Designing an antibody Fv against ParE

Our target was the bacterial plasmid stabilization protein ParE, and our binder was an antibody Fv with a heavy chain (HC) and a light chain (LC), each numbered sequentially.

Target: MAYSIEYTDSAIEDIAYFTKYERGLIVTAIETQLTHEPLREVRNRKPMEPNALARWEVRVGKYRIFYDVEVSDRVVLVKAVGWKEHHRLYIRGKEYIL

Starting binder: VH: EVQLVESGGGLVQPGGSLRLSCAASGFTISGNIMSWVRQAPGKGLEWVSVIYSDGSTYYADSVKGRFTISRHNSKNTLYLQMNSLRAEDTAVYYCARTNSLKTVWGQGTTVTVSS VL: DIVMTQSPSFLSASVGDRVTITCRASQGIRILLAWYQQKPGKAPKLLIYAADLLESGVPSRFSGSGSGTEFTLTISSLQPEDFATYYCQQKYSSSPTTFGQGTKLEIK

Backbone model:
Amino acid sequence: MAYSIEYTDSAIEDIAYFTKYERGLIVTAIETQLTHEPLREVRNRKPMEPNALARWEVRVGKYRIFYDVEVSDRVVLVKAVGWKEHHRLYIRGKEYIL
Amino acid sequence: EVQLVESGGGLVQPGGSLRLSCAASGFTISGNIMSWVRQAPGKGLEWVSVIYSDGSTYYADSVKGRFTISRHNSKNTLYLQMNSLRAEDTAVYYCARTNSLKTVWGQGTTVTVSS
Amino acid sequence: DIVMTQSPSFLSASVGDRVTITCRASQGIRILLAWYQQKPGKAPKLLIYAADLLESGVPSRFSGSGSGTEFTLTISSLQPEDFATYYCQQKYSSSPTTFGQGTKLEIK
């Protein structure tokens, strides 16, 4: 059973900040990595400590995708999308402190 | 392989009733926003009805009071009960998963309302 | 309801032409717009989603652009198989999700 991928309004704005090329990479990675087994911890997909963004992250190169999972409805909710540069997280060009 | 397969279309007289079914596979309809979209011969695509994951339902004004969208979660099946059918309801009816960035479409089932 | 206004309604063009179809939303829909191709007797086929992302298996001559209220679909060099009807769909709201009235692309 595949998970459906949903996006918050904020996550759509985060994605819209990237170039067309970057958006293609990010959306493709979301679909390929989160449609099946979004709760399976692997090298690039891990639960997060409590924070205001999301319960899970998946890493795609420099990009960071923050999501929650509704298991009973089989829905992945993408909450935020950013990138890391020099160990700092940026969302829409502003540093975000977890 | 996410799929939607409609059935139940046919020829019916004005004032008659028909129930369309849409079998989903590869995903769970209960967590999704499921819609019916129709297309009359030679015309564009027209939204008909939607059911949200929480069970709330909405209808186009042209079908409100005559059509009922429903689902059976354990059968993974979406339904459209169509009552008091009119000639203008003649169309191909598509089942669709309309949440997310991409809509998933069925192949459609044809409803013809004619004397 | 979010009204999607598509133009032109009819377009006559030759193989090799560059073709542009526009879609305007009655309110901001961010990037939540899809473009479809439909041939007679077939279900709509997704071409572009999220305003400008190309669906897998769709030829690169198709491209989308826009955000907010104004969107375009471009076919850079028209091929014989591209003669069809094209629709835009807003995915900002699901109650209802609404479509442009279509553009029929005919061979000149």

The site had two sides. The HC met ParE's N-terminus and first strand, around Ala2, Ser4, Glu6 and Tyr7, while the LC lay against the helical surface from Ile12 to Val27. All the structures and binding effects here came from models, so none is an experimental finding.

1. HC Gly26 to Ala and Gly31 to Tyr, with LC Asp52 to Glu and Leu53 to Arg: predicted binding fell far below the current lead, our starting design. The mutant could not be placed reliably. LC Asp52 had formed a salt bridge with ParE Arg23, and Leu53 had rested against Arg23, Gly24 and Val27, so the new arginine may have met repulsion.

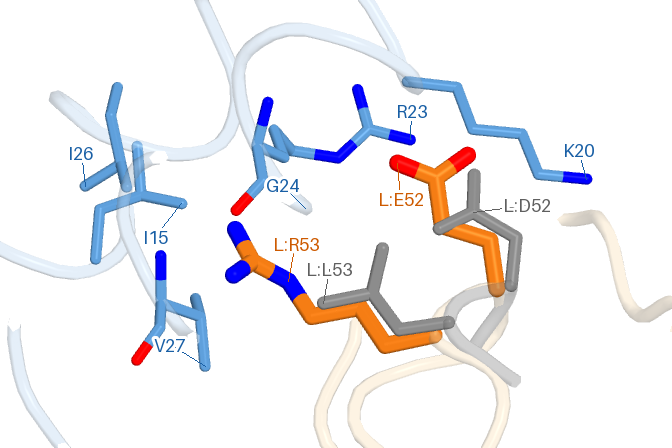
LC Leu53 to Arg and Asp52 to Glu, overlaid on the earlier pose near ParE Lys20, Arg23 and Val27, with old side chains gray, new ones orange and the target blue. Only one of the repeated predictions is pictured each time, with dashes for its possible hydrogen bonds; the text follows the consensus of the predictions, so the two can differ.

2. HC Arg97 to Lys and Leu101 to Pro, with LC Tyr49 to Val and Asp52 to Gln, were predicted to bind much more loosely than the current lead. No convincing complex emerged. HC Leu101 and LC Tyr49 had both covered ParE Val27, and smaller residues may have left it exposed.

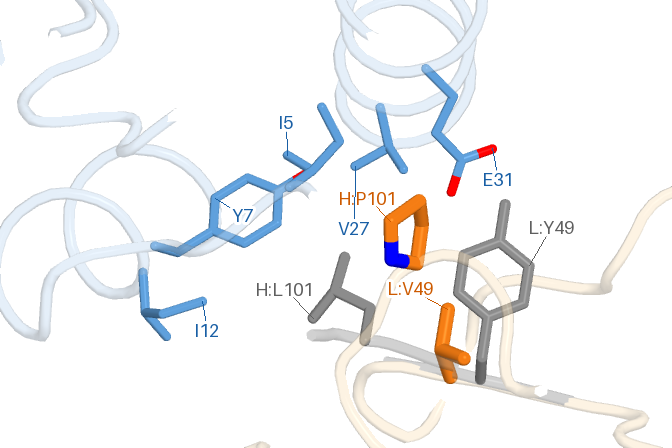
HC Leu101 to Pro and LC Tyr49 to Val, overlaid on the earlier pose near ParE Tyr7 and Val27.

3. Between the current lead and a mutant with HC Phe27 to Leu, Gly31 to Ser and Leu101 to Val, plus LC Leu32 to Phe, the prediction strongly favored the lead. The mutant's pose was uncertain. HC Leu101 had touched ParE Tyr7 and Val27, and LC Leu32 had touched Ile12, so side-chain shape may have mattered on this hydrophobic patch.

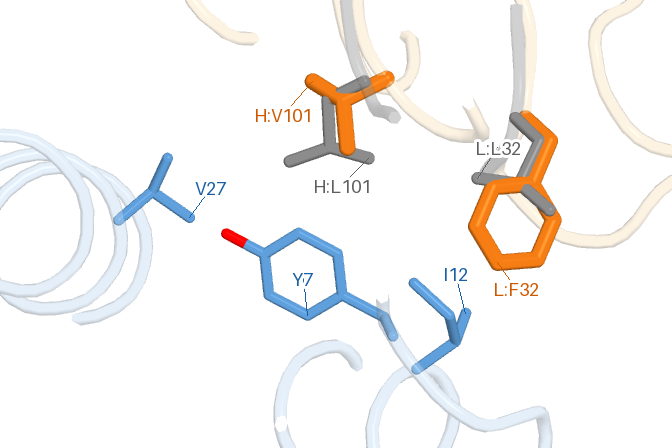
HC Leu101 to Val and LC Leu32 to Phe, overlaid on the earlier pose near ParE Tyr7, Ile12 and Val27.

4. The mutant with HC Gly26 to Tyr and Asn99 to Thr gained predicted affinity and became the current lead. Position 26 kept its backbone hydrogen bond to ParE Ala2, and position 99 still leaned on Glu6. Next door, HC Ser100 now lay against ParE Tyr7 and hydrogen-bonded to its backbone. Perhaps the loop sat better, though neither edit was tested alone.

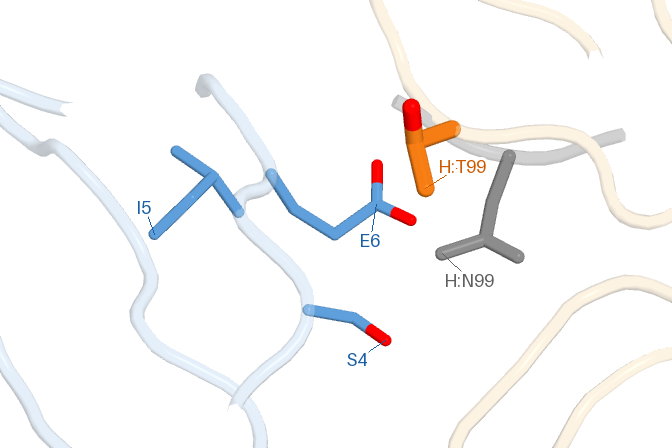
HC Asn99 to Thr beside ParE Ser4, Ile5 and Glu6.

5. HC Ser30 to Asn with LC Leu53 to His placed far below the current lead in predicted binding, and its position on ParE was unresolved. Ser30 had hydrogen-bonded to ParE Asp73, and Leu53 had lain against Arg23 and Val27. A longer amide or a polar ring may have fitted poorly.

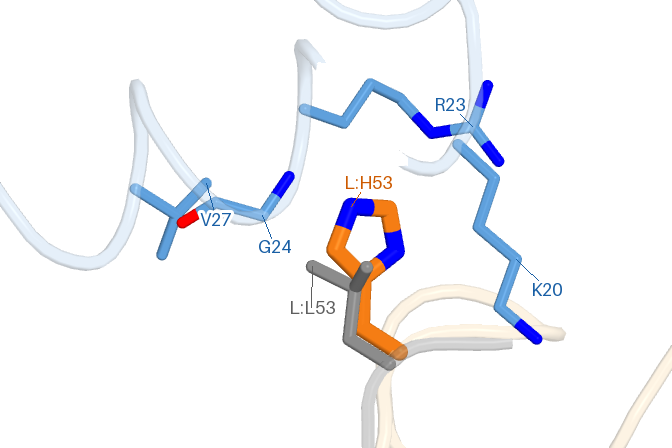
LC Leu53 to His, overlaid on the earlier pose near ParE Arg23, Gly24 and Val27.

6. HC Tyr26 to Phe and LC Ile31 to Tyr: predicted binding went down against the current lead. Phe26 kept the backbone bond to ParE Ala2. Tyr31 retained the contact with Ala16, added one with Ile12 and hydrogen-bonded to that residue's backbone. These richer contacts did not explain the decline.

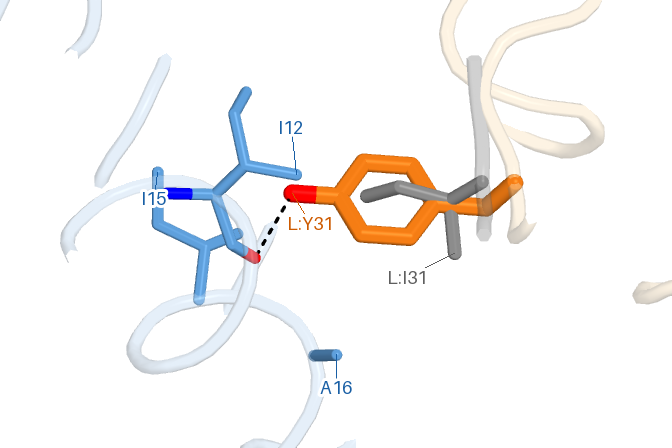
LC Ile31 to Tyr beside ParE Ile12, Ile15 and Ala16.

7. HC Ser100 to Thr was predicted to bind more tightly than the current lead, and replaced it. Threonine preserved serine's hydrogen bonds to ParE Glu6 and the Tyr7 backbone, and now reached Ile12, while LC Leu53 regained contact with Gly24. The likely advantage of this lone edit was a methyl group, which added hydrophobic contact without sacrificing the hydroxyl.

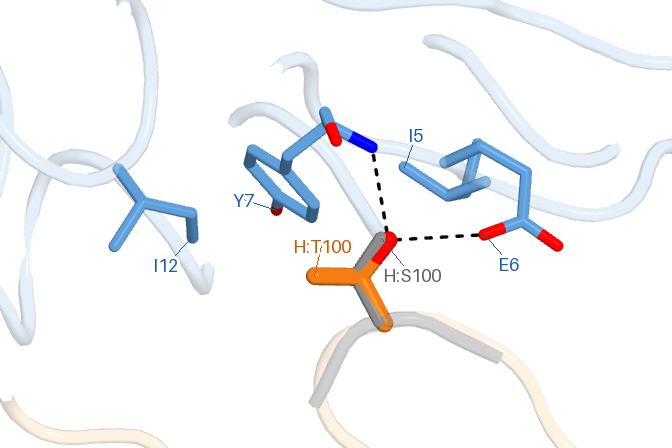
HC Ser100 to Thr beside ParE Glu6, Tyr7 and Ile12.

8. Against a mutant with HC Gly31 to Val and Thr98 to Tyr, plus LC Arg30 to Tyr and Tyr49 to Leu, the current lead was by far the better predicted binder. Val31 pressed against ParE Asp73, while HC Thr28 and Ser30 lost their hydrogen bonds to it, suggesting crowding. Thr28 also left Met1. LC Tyr30 swapped the Glu13 salt bridge for a hydrogen bond, and Leu49 only grazed Val27.

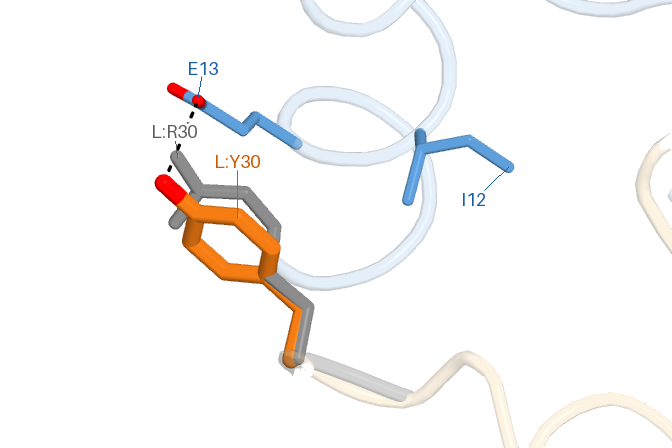
LC Arg30 to Tyr beside ParE Ile12 and Glu13.

9. The mutant with HC Phe27 to Ala and Thr98 to Glu, plus LC Arg30 to Gly and Tyr92 to Lys, gained predicted affinity and became the current lead. Both HC positions stayed marginal, and LC position 92 still had no lasting contact. Gly30 gave up the salt bridge to ParE Glu13, which was evidently dispensable here. LC Ile31 newly reached Ile12, a possible compensation, but no single edit could be credited.

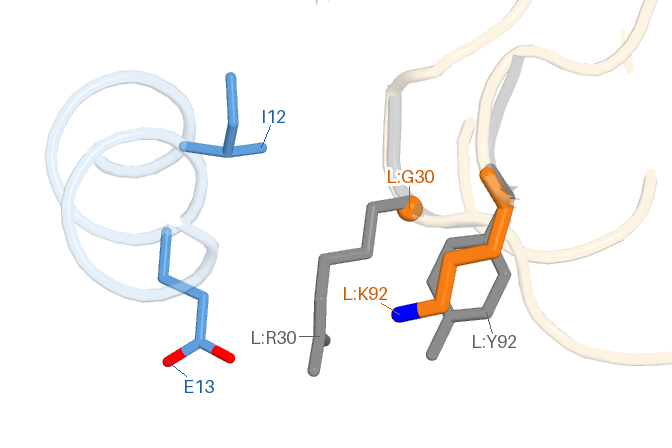
LC Arg30 to Gly and Tyr92 to Lys, with ParE Ile12 and Glu13.

10. HC Thr28 to Val and Thr100 to Asn, with LC Tyr49 to Asn and Asp52 to Thr, placed far below the current lead in predicted binding. No dependable pose remained. The original residues had engaged ParE's Asp73 backbone, Glu6 and Tyr7, Val27, and Arg23, respectively, so the damage could have come from several places.

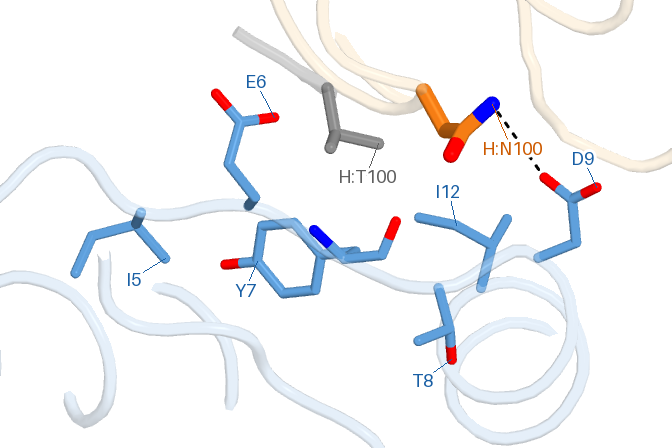
HC Thr100 to Asn beside ParE Glu6, Tyr7 and Ile12.

11. HC Tyr26 to Val and Ala27 to Met: predicted binding dropped relative to the current lead. The backbone bond to ParE Ala2 survived, and Met27, like alanine, merely brushed Met1 and Ala2. The contacts offered no explanation.

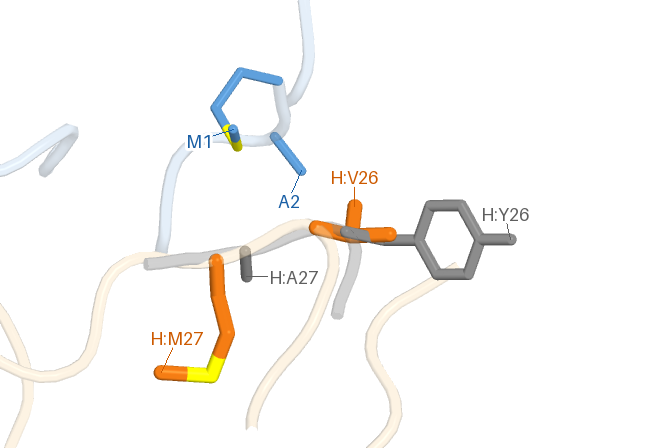
HC Tyr26 to Val and Ala27 to Met beside ParE Met1 and Ala2.

12. HC Ala27 to Met and Ser30 to Glu, with LC Ile31 to Ser and Asp52 to Asn, were predicted to bind far more loosely than the current lead. Glu30 replaced a hydrogen bond to ParE Asp73 with a nearby like charge. Ser31 lost Ile12 and Ala16, and Asn52 reduced the Arg23 salt bridge to a hydrogen bond. Each plausibly contributed.

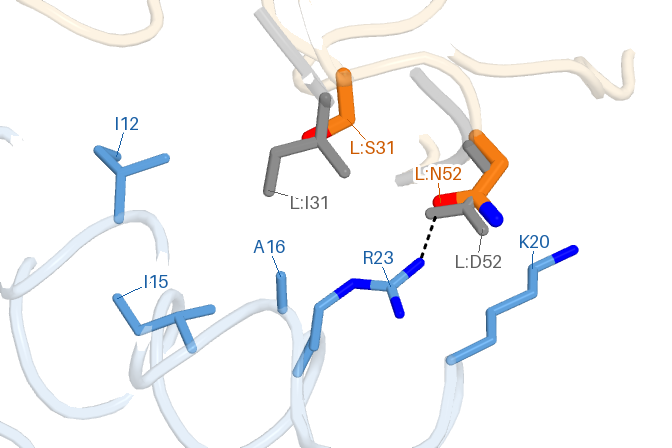
LC Asp52 to Asn and Ile31 to Ser, with ParE Ile12, Ala16, Lys20 and Arg23.

13. Between the current lead and a mutant with HC Ser30 to Ala, Asn32 to Gly and Thr100 to Val, plus LC Tyr49 to Phe, the better predicted binder was the lead. Val100 kept its packing and backbone bond, but lacked the hydroxyl for ParE Glu6 and Tyr7. Ala30 and Gly32 lost hydrogen bonds to Asp73 and Ser4, while Phe49 still covered Val27. A new bond from HC Arg97 to Ser4 apparently fell short of compensating.

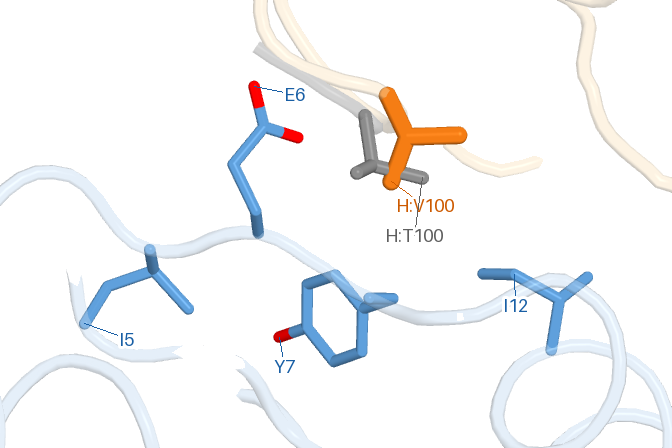
HC Thr100 to Val beside ParE Glu6, Tyr7 and Ile12.

14. The mutant with HC Asn32 to Gln and Leu101 to Glu lost much of the current lead's predicted affinity and could not be positioned with confidence. Asn32 had hydrogen-bonded to ParE Ser4. Leu101 had nestled against Tyr7 and Val27, where a carboxylate would probably be costly to bury.

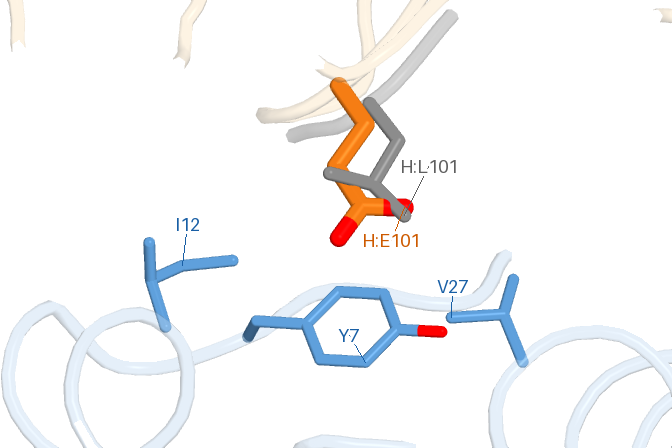
HC Leu101 to Glu, overlaid on the earlier pose near ParE Tyr7, Ile12 and Val27.

15. HC Arg97 to Ser with LC Tyr49 to Asn placed far below the current lead in predicted binding, with no trustworthy pose. Arg97 had only skimmed ParE Ser4, though it might have supported its own loop. A small polar asparagine was probably a poor substitute for the ring covering Val27.

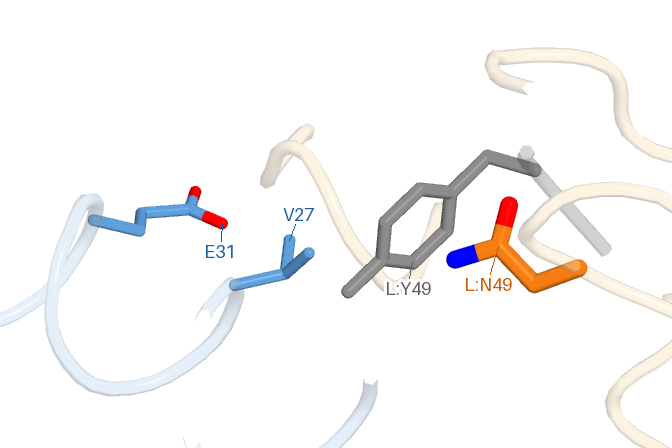
LC Tyr49 to Asn near ParE Val27 and Glu31.

16. HC Arg97 to Tyr and LC Ile31 to Thr: predicted binding went sharply down against the current lead. Tyr97 made fuller contact with ParE Ser4, but Thr31 left Ala16 and hardly reached Ile12, and LC Leu53 slipped off Gly24. The looser helix contact may have been responsible, although every mutant that replaced Arg97 also fared badly.

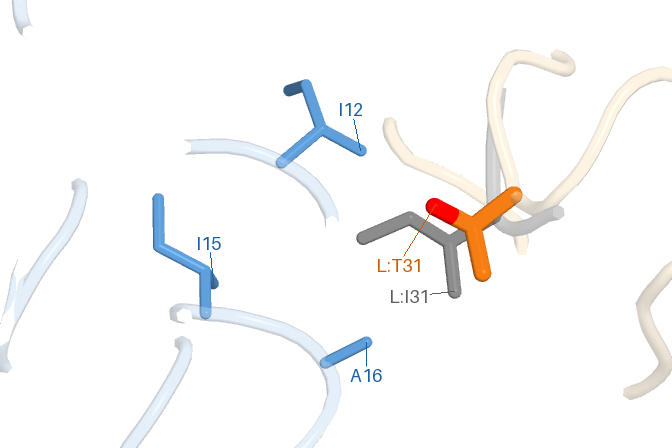
LC Ile31 to Thr beside ParE Ile12, Ile15 and Ala16.

The best design was therefore mutant 9, carrying HC Tyr26, Ala27, Glu98, Thr99 and Thr100, with LC Gly30 and Lys92. It had a confidently modelled interface and far better predicted binding than the start.

Final binder: VH: EVQLVESGGGLVQPGGSLRLSCAASYATISGNIMSWVRQAPGKGLEWVSVIYSDGSTYYADSVKGRFTISRHNSKNTLYLQMNSLRAEDTAVYYCARETTLKTVWGQGTTVTVSS VL: DIVMTQSPSFLSASVGDRVTITCRASQGIGILLAWYQQKPGKAPKLLIYAADLLESGVPSRFSGSGSGTEFTLTISSLQPEDFATYYCQQKKSSSPTTFGQGTKLEIK

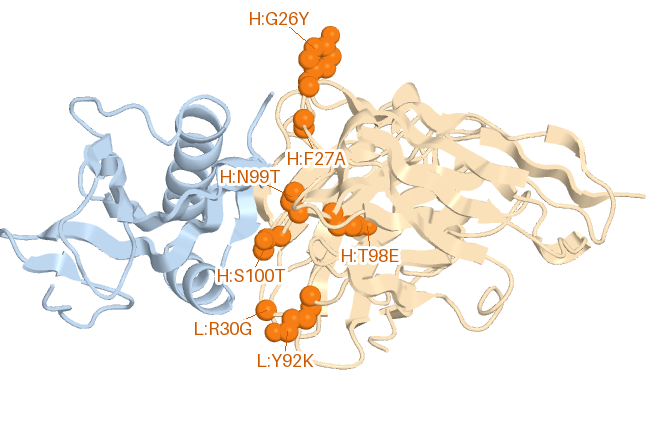
The final complex, with ParE pale blue, the binder pale orange and side chains that differ from the start as orange spheres.

So what did ParE want? Along its first strand, the predictions favored small polar side chains. The clearest case was threonine at HC 100, bonding to ParE Glu6 and Tyr7 while touching Ile12. Around it, the best design used HC Thr99 against Glu6, Asn32 at Ser4, Thr28 and Ser30 at Asp73, and the Tyr26 backbone at Ala2.

On the hydrophobic patch of ParE Tyr7, Ile12, Ala16 and Val27, they favored leucines at HC 101, LC 32 and LC 53, isoleucine at LC 31 and an aromatic ring at LC 49. Salt bridges flanked the patch, from LC Asp52 to ParE Arg23 and from HC Lys102 to Glu31, the latter never varied. The bridge to Glu13 was expendable.

The predictions argued against shrinking or adding charge to those hydrophobic side chains, crowding ParE Asp73 or placing an acid beside it, and replacing LC Asp52 or HC Arg97. Most of these cautions came from combined edits, so they remained inferences.